Mutating a minibinder against a DjlA-type protein

Target, a co-chaperone DjlA N-terminal domain-containing protein from Gammaproteobacteria: MIASSLKSILKIFDERPSSDKEVQDLFNETVLMTLSRATSVDSNIHPVEVGIARQIVEELTGQDVTDRDIRVASSSAIYEVGSLSRYLNAVSSSLSLDRKLELVNGLAKVINADERITEREVFFFNMVVSDLNLRASDLCGLSQTQSF

Starting binder, 94 residues: EEEEEEEEEEDSEDSEELKKRIRKALKEFKKAESVDEALRILKNENEKMIRKGKLRHPVFLFIYLFRQRFKHNPRANRLLAEFAEDVDEAFAAQ

The site is mostly helical, with nonpolar side chains such as V122, F125, A136 and L139 lying among polar ones such as N105, N112 and N126. A loop contributes E115, I117 and T118. The binder meets this surface with helices 1, 3 and 4. All structures and binding effects here are computed, not measured.

Each mutant is made from, and compared with, the reference: the best design so far, initially the starting binder. Mutations always refer to the binder.

Do R67A and H72D make this a weaker binder? Prediction: not weaker, just equivalent. On helix 3, R67 lies against target C140 and hydrogen-bonds to its backbone; alanine only grazes that area. Loop position 72 makes no lasting contact as either residue. The arginine's bond appears dispensable, though a new contact between binder K71 and target S143 may compensate. The reference stays.

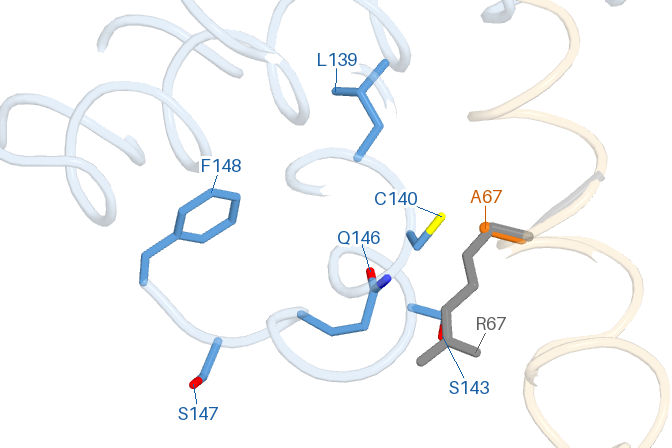
R67A near target L139, C140 and S143, with the old side chain gray, the new one orange and target residues blue. Throughout, dashed lines are the polar contacts of just the one model drawn; some don't hold up in repeat predictions, and the text doesn't count them.

Is the pair R67Y and D88S harmful or helpful to the complex? Prediction: harmful. Tyrosine keeps the contact with target C140 but not the hydrogen bond. On helix 4, D88 bonds to target S137 and to the backbone of A136 and S137, whereas the shorter serine hardly reaches them. Since the previous mutant tolerates losing R67, the missing aspartate is the likelier cause.

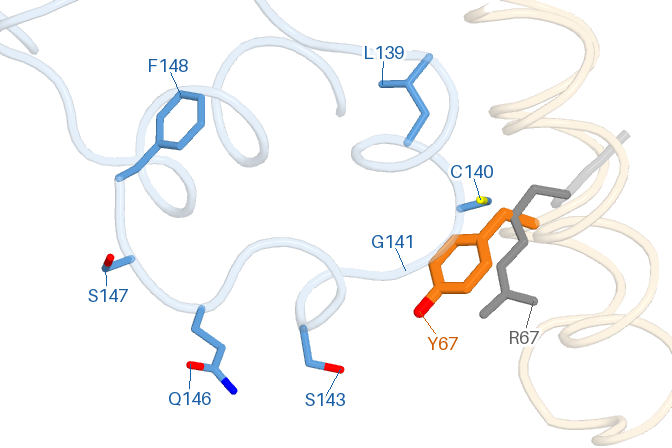
R67Y beside target L139, C140 and G141.

Should L61F and R67H go into an affinity-maturation round? Prediction: optional; binding seems unaffected. On helix 3, L61 nestles against target I117, V122 and F125, and phenylalanine extends this nonpolar contact to I111. Histidine gives up the hydrogen bond to target C140. A gain and a loss may cancel, or both may be minor. Neither mutation is kept.

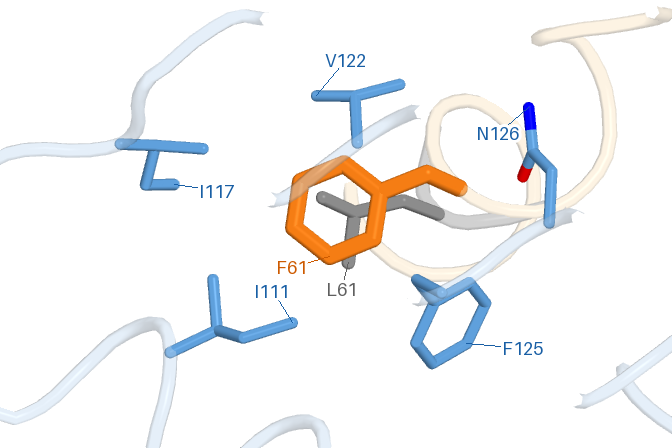
L61F among target I111, I117, V122, F125 and N126.

Do E7F and I63V leave binding intact? Prediction: yes, essentially untouched. E7 on helix 1 only brushes target R120, and phenylalanine there finds no regular partner. Valine, a carbon smaller than isoleucine, loosens the contact between helix 3 and target L139, apparently at little cost. The reference is unchanged.

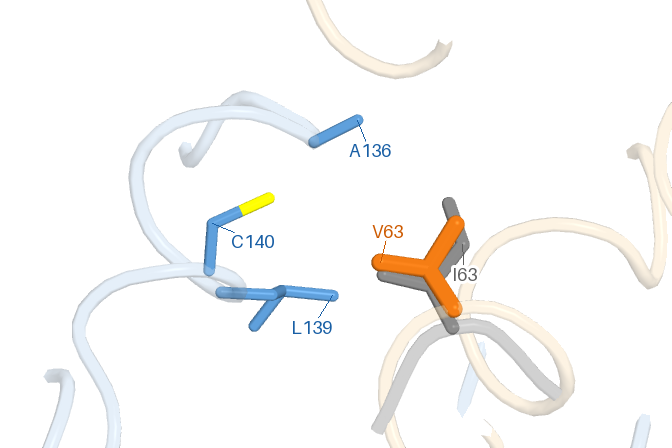
I63V near target A136, L139 and C140.

Do N77Y and A84N improve affinity for the target? Prediction: no, affinity drops. Both helix 4 mutations add contacts: tyrosine reaches target C140, and asparagine bonds to the backbone of A136. However, binder F60 loses its backbone bond to target N126 and its contact with S130. The larger side chains may disturb how the binder sits, though the contacts give no clear cause.

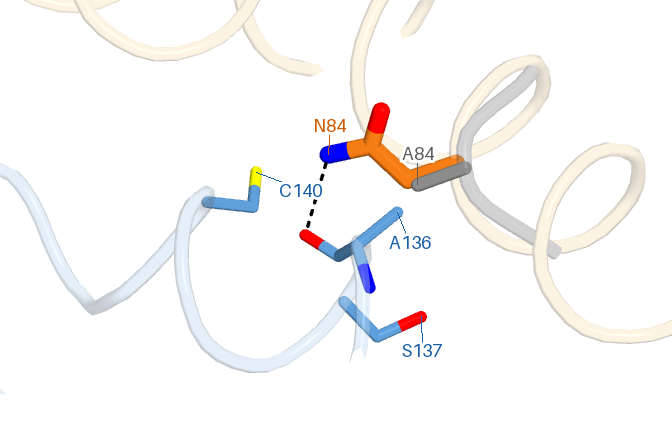
A84N beside target A136, S137 and C140.

Do E1D, E7R and L80F hurt binding? Prediction: yes, they hurt it. Neither D1 nor R7 engages the target. On helix 4, L80 rests against target C140, but phenylalanine scarcely meets it, and the binder shifts position. A plausible reading is that the rigid ring fits this spot less well than leucine.

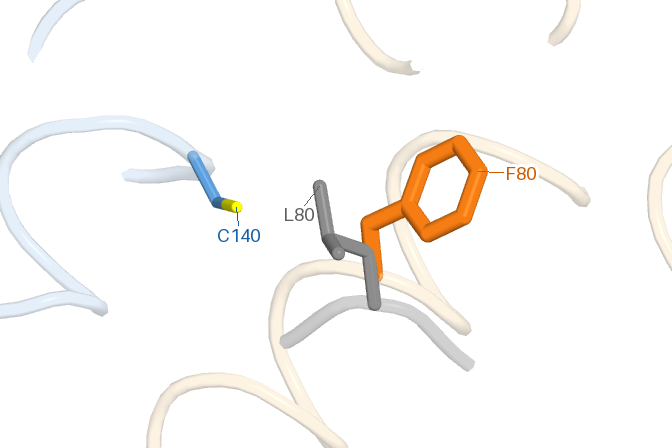
L80F next to target C140.

Is the mutant carrying R23E, F60W and I63V a weaker binder? Prediction: yes, weaker. Position 23 on helix 1 is out of contact before and after, and valine still touches target L139. F60 on helix 3 spans target F125, N126, V129, S130, A136 and L139; tryptophan loses F125 and the backbone bond to N126. With I63V tolerated earlier, suspicion falls on the oversized indole.

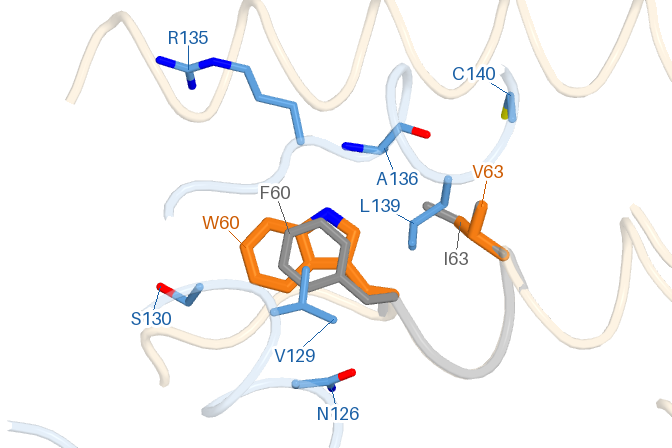
F60W and I63V facing target N126, V129, S130, A136 and L139.

Are E1S, I63K and E85R harmful or helpful together? Prediction: very harmful. Position 1 remains free of the target, and position 85 on helix 4 loses only a glancing contact with S137. Lysine at 63 trades target L139 for A136, while binder P58 loses its backbone bond to N126. Placing a charge against this nonpolar patch is probably costly, although the mutation is not tested alone.

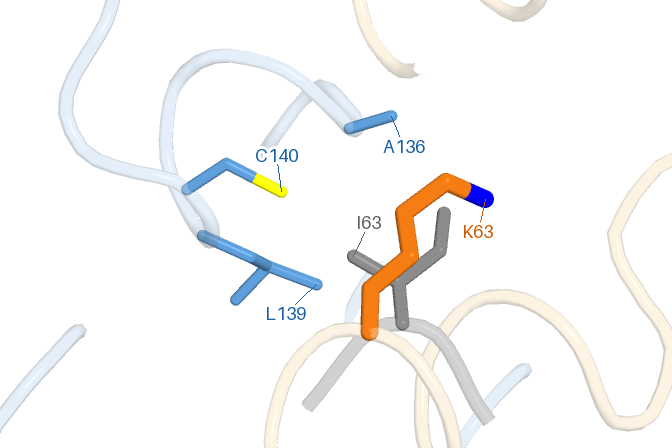
I63K near target A136, L139 and C140.

Should E10K, R23H and F60Y be taken into affinity maturation? Prediction: optional; binding looks much the same. Positions 10 and 23 do not engage the target. Tyrosine preserves most of the F60 contacts, including target F125, but loses S130 and the backbone bond to N126. Binder K30 gains a salt bridge with target E115. A six-membered ring seems to suit position 60 even with a hydroxyl. The reference stands.

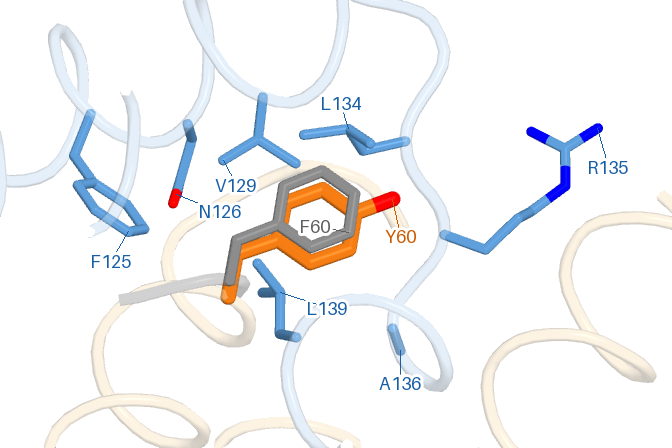
F60Y among target F125, N126, V129, A136 and L139.

Does F60Y combined with L80Y leave binding intact? Prediction: no, it impairs binding severely. Y60 touches the same residues as in the previous mutant. Y80 adds a hydrogen bond to the backbone of target C140, but binder L61 loses its backbone bond to N126. Both aromatic replacements of L80 occur in poorer mutants, suggesting that a ring there costs more than a hydrogen bond repays.

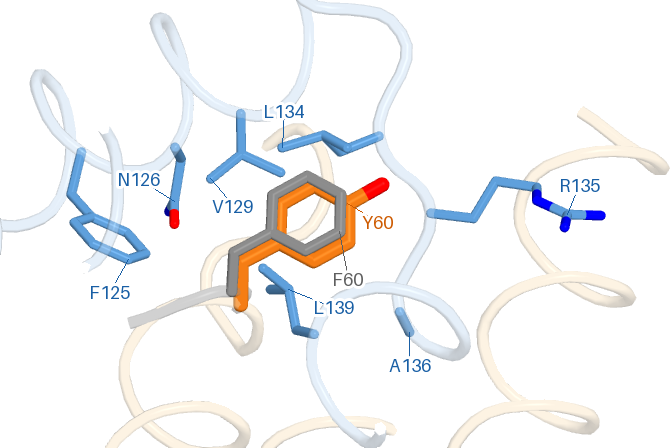
F60Y with target F125, N126, V129, A136 and L139.

Do E2L, I22T and L61F raise affinity? Prediction: yes, affinity improves. Position 2 stays clear of the target. On helix 1, I22 contacts target E119, while the smaller threonine also meets V122 and F123. F61 adds target A108 and I111 to the leucine's contacts. The binder shifts, bringing its R23 against E119 and L26 against V122, though its Y64 loses a hydrogen bond to N105.

Threonine may let helix 1 settle closer while the ring fills nonpolar space. L61F brings no predicted gain when paired with R67H, so no single mutation can take the credit. This mutant becomes the reference.

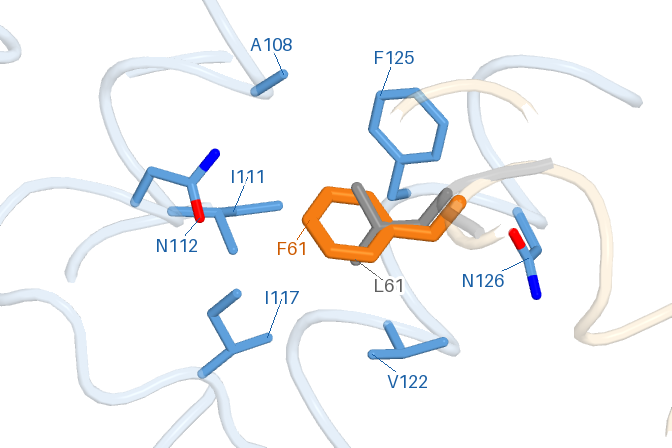
L61F amid target A108, I111, I117, V122 and F125.

Do E7F and H57Q hurt binding? Prediction: no, binding is essentially unchanged. Position 7 is out of contact either way. In the loop before helix 3, H57 has a backbone hydrogen bond with target N126; glutamine also bonds to N126 and lies against it. One polar residue seems to stand in for the other, and the reference is retained.

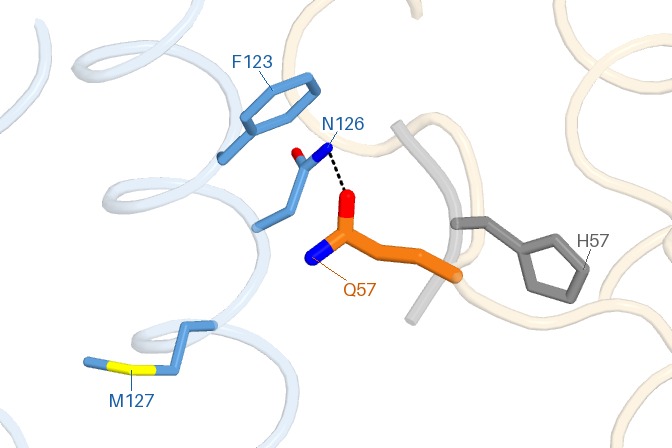
H57Q near target F123, N126 and M127.

Do R56A and L65E weaken the binder? Prediction: not weaker; stronger, in fact. Loop position 56 holds no steady contact before or after. On helix 3, L65 merely skims target N112 and I117, whereas glutamate hydrogen-bonds to N112, whose amide is a natural donor for a carboxylate. Binder Y64 regains its bond to target N105, and binder K19 no longer sits close to the like-charged R120. The new bond at 65 is an appealing explanation, but R56A may contribute. Both mutations enter the reference.

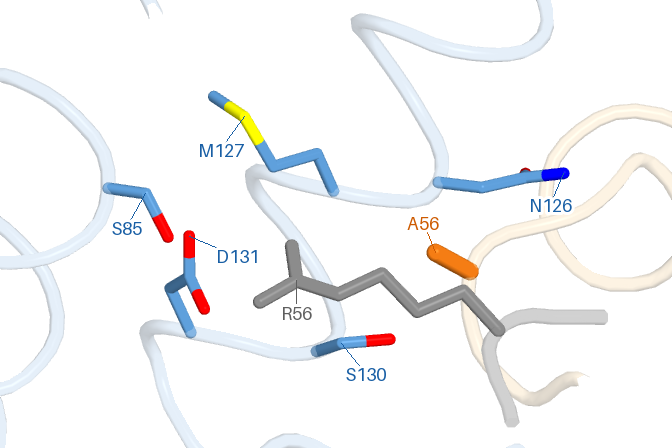
R56A with target N126, M127, S130 and D131.

Are K30R, E85M and D88G harmful or helpful? Prediction: strongly harmful. On helix 1, K30 bonds to the backbone of target E115, and arginine fails to keep that bond. Position 85 remains marginal. Glycine at 88 abandons all contact with target R135, A136 and S137, and may also loosen helix 4. Together with the D88S mutant, this points to the aspartate as an anchor.

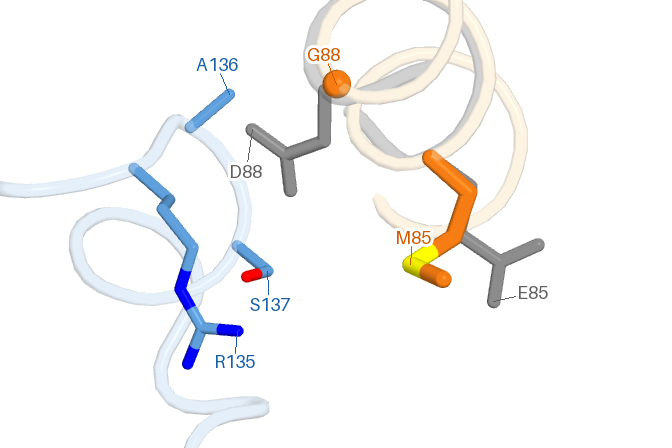
D88G and E85M beside target R135, A136 and S137.

Do L26I, Y64K and E65D belong in a maturation round? Prediction: no; they seem to undermine binding. On helix 1, isoleucine keeps target I117 and V122 but loses T118. On helix 3, lysine still bonds to target N105 but gives up the tyrosine's contacts with V104 and A108. Aspartate at 65 appears too short to bond to N112. Any of these losses could matter.

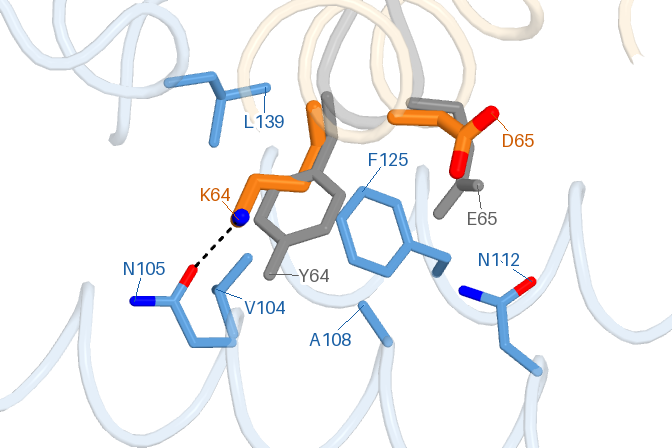
Y64K and E65D facing target V104, N105, A108, N112 and F125.

Does binding survive L26Y, K30H and P58Y intact? Prediction: no, it is impaired. Y26 retains only target I117, losing T118 and V122, and H30 drops the bond to E115. Y58, on helix 3, gains contact with V122. Binder K19 and R23 also lose contact with target F123 and E119, respectively, so the added bulk may be prying helix 1 away.

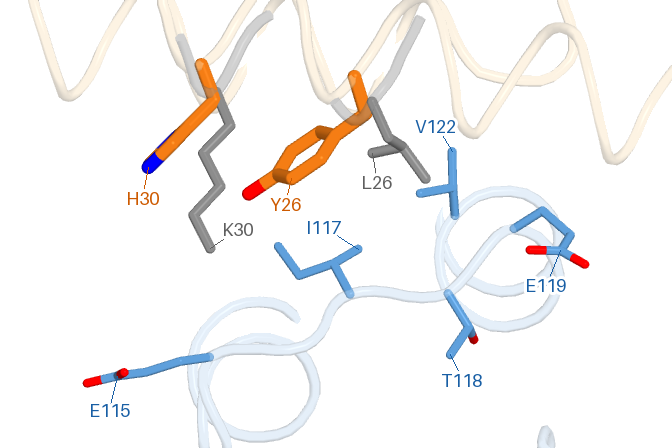
L26Y and K30H near target E115, I117, T118 and V122.

Is affinity improved by K19M, E65L and V87W? Prediction: no, affinity falls. Methionine on helix 1 keeps target E119 and F123 and adds R120. Tryptophan on helix 4 touches A136, just as valine does. Restoring leucine at 65 removes the bond to target N112, and binder Y64 loses hold of N105. This supports a role for E65, although the other two mutations may share the blame.

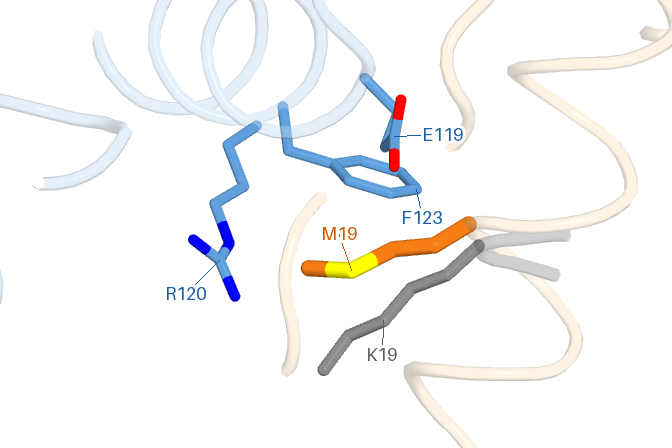
K19M beside target E119, R120 and F123.

Do K30E and I63V hurt binding? Prediction: no, it is essentially unchanged. Glutamate loses the bond to the backbone of target E115, while valine makes firmer contact with L139 than isoleucine does in this reference. The K30 bond thus looks dispensable, which shifts suspicion to the other mutations in the K30R and K30H mutants. The reference stays.

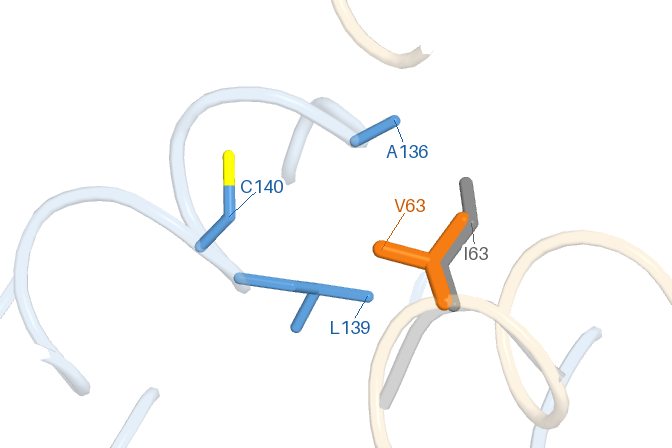
I63V with target A136, L139 and C140.

The best design overall carries E2L, I22T, R56A, L61F and L65E. It is predicted to bind better than the starting binder, with a confidently modelled interface.

Final binder: ELEEEEEEEEDSEDSEELKKRTRKALKEFKKAESVDEALRILKNENEKMIRKGKLAHPVFFFIYEFRQRFKHNPRANRLLAEFAEDVDEAFAAQ

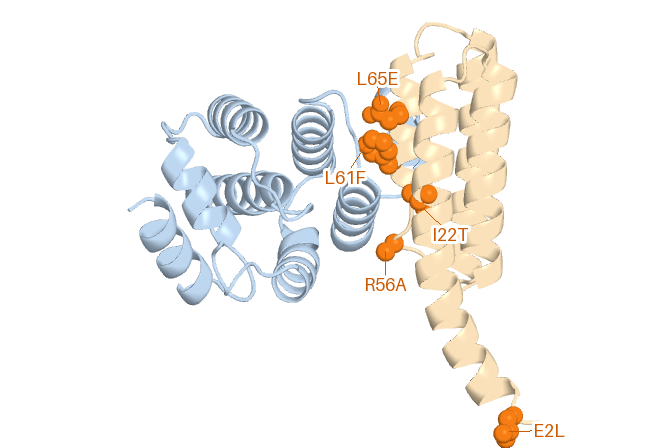
The whole final complex, with the target pale blue, the binder pale orange and side chains that differ from the start shown as orange spheres.

The predictions favor a nonpolar core on binder helix 3, with hydrogen bonds around it. Position 60 suits phenylalanine or tyrosine against target V129, A136 and L139. Position 61 takes leucine or, in the best design, phenylalanine against I111, I117, V122 and F125. Y64 covers V104 and A108 while bonding to N105, and glutamate at 65 has the length to reach N112. Position 63 suits isoleucine or valine.

On either side, the predictions favor compact T22 and L26 against the target's I117 to F123 stretch, leucine at 80 against C140, and aspartate at 88 bonding to A136 and S137. The hydrogen bonds from binder K30 and R67 appear optional. Since mutations always come in groups, the warnings are inferences: avoid tryptophan at 60, lysine at 63 or 64, aromatic rings at 26 or 80, and serine or glycine at 88.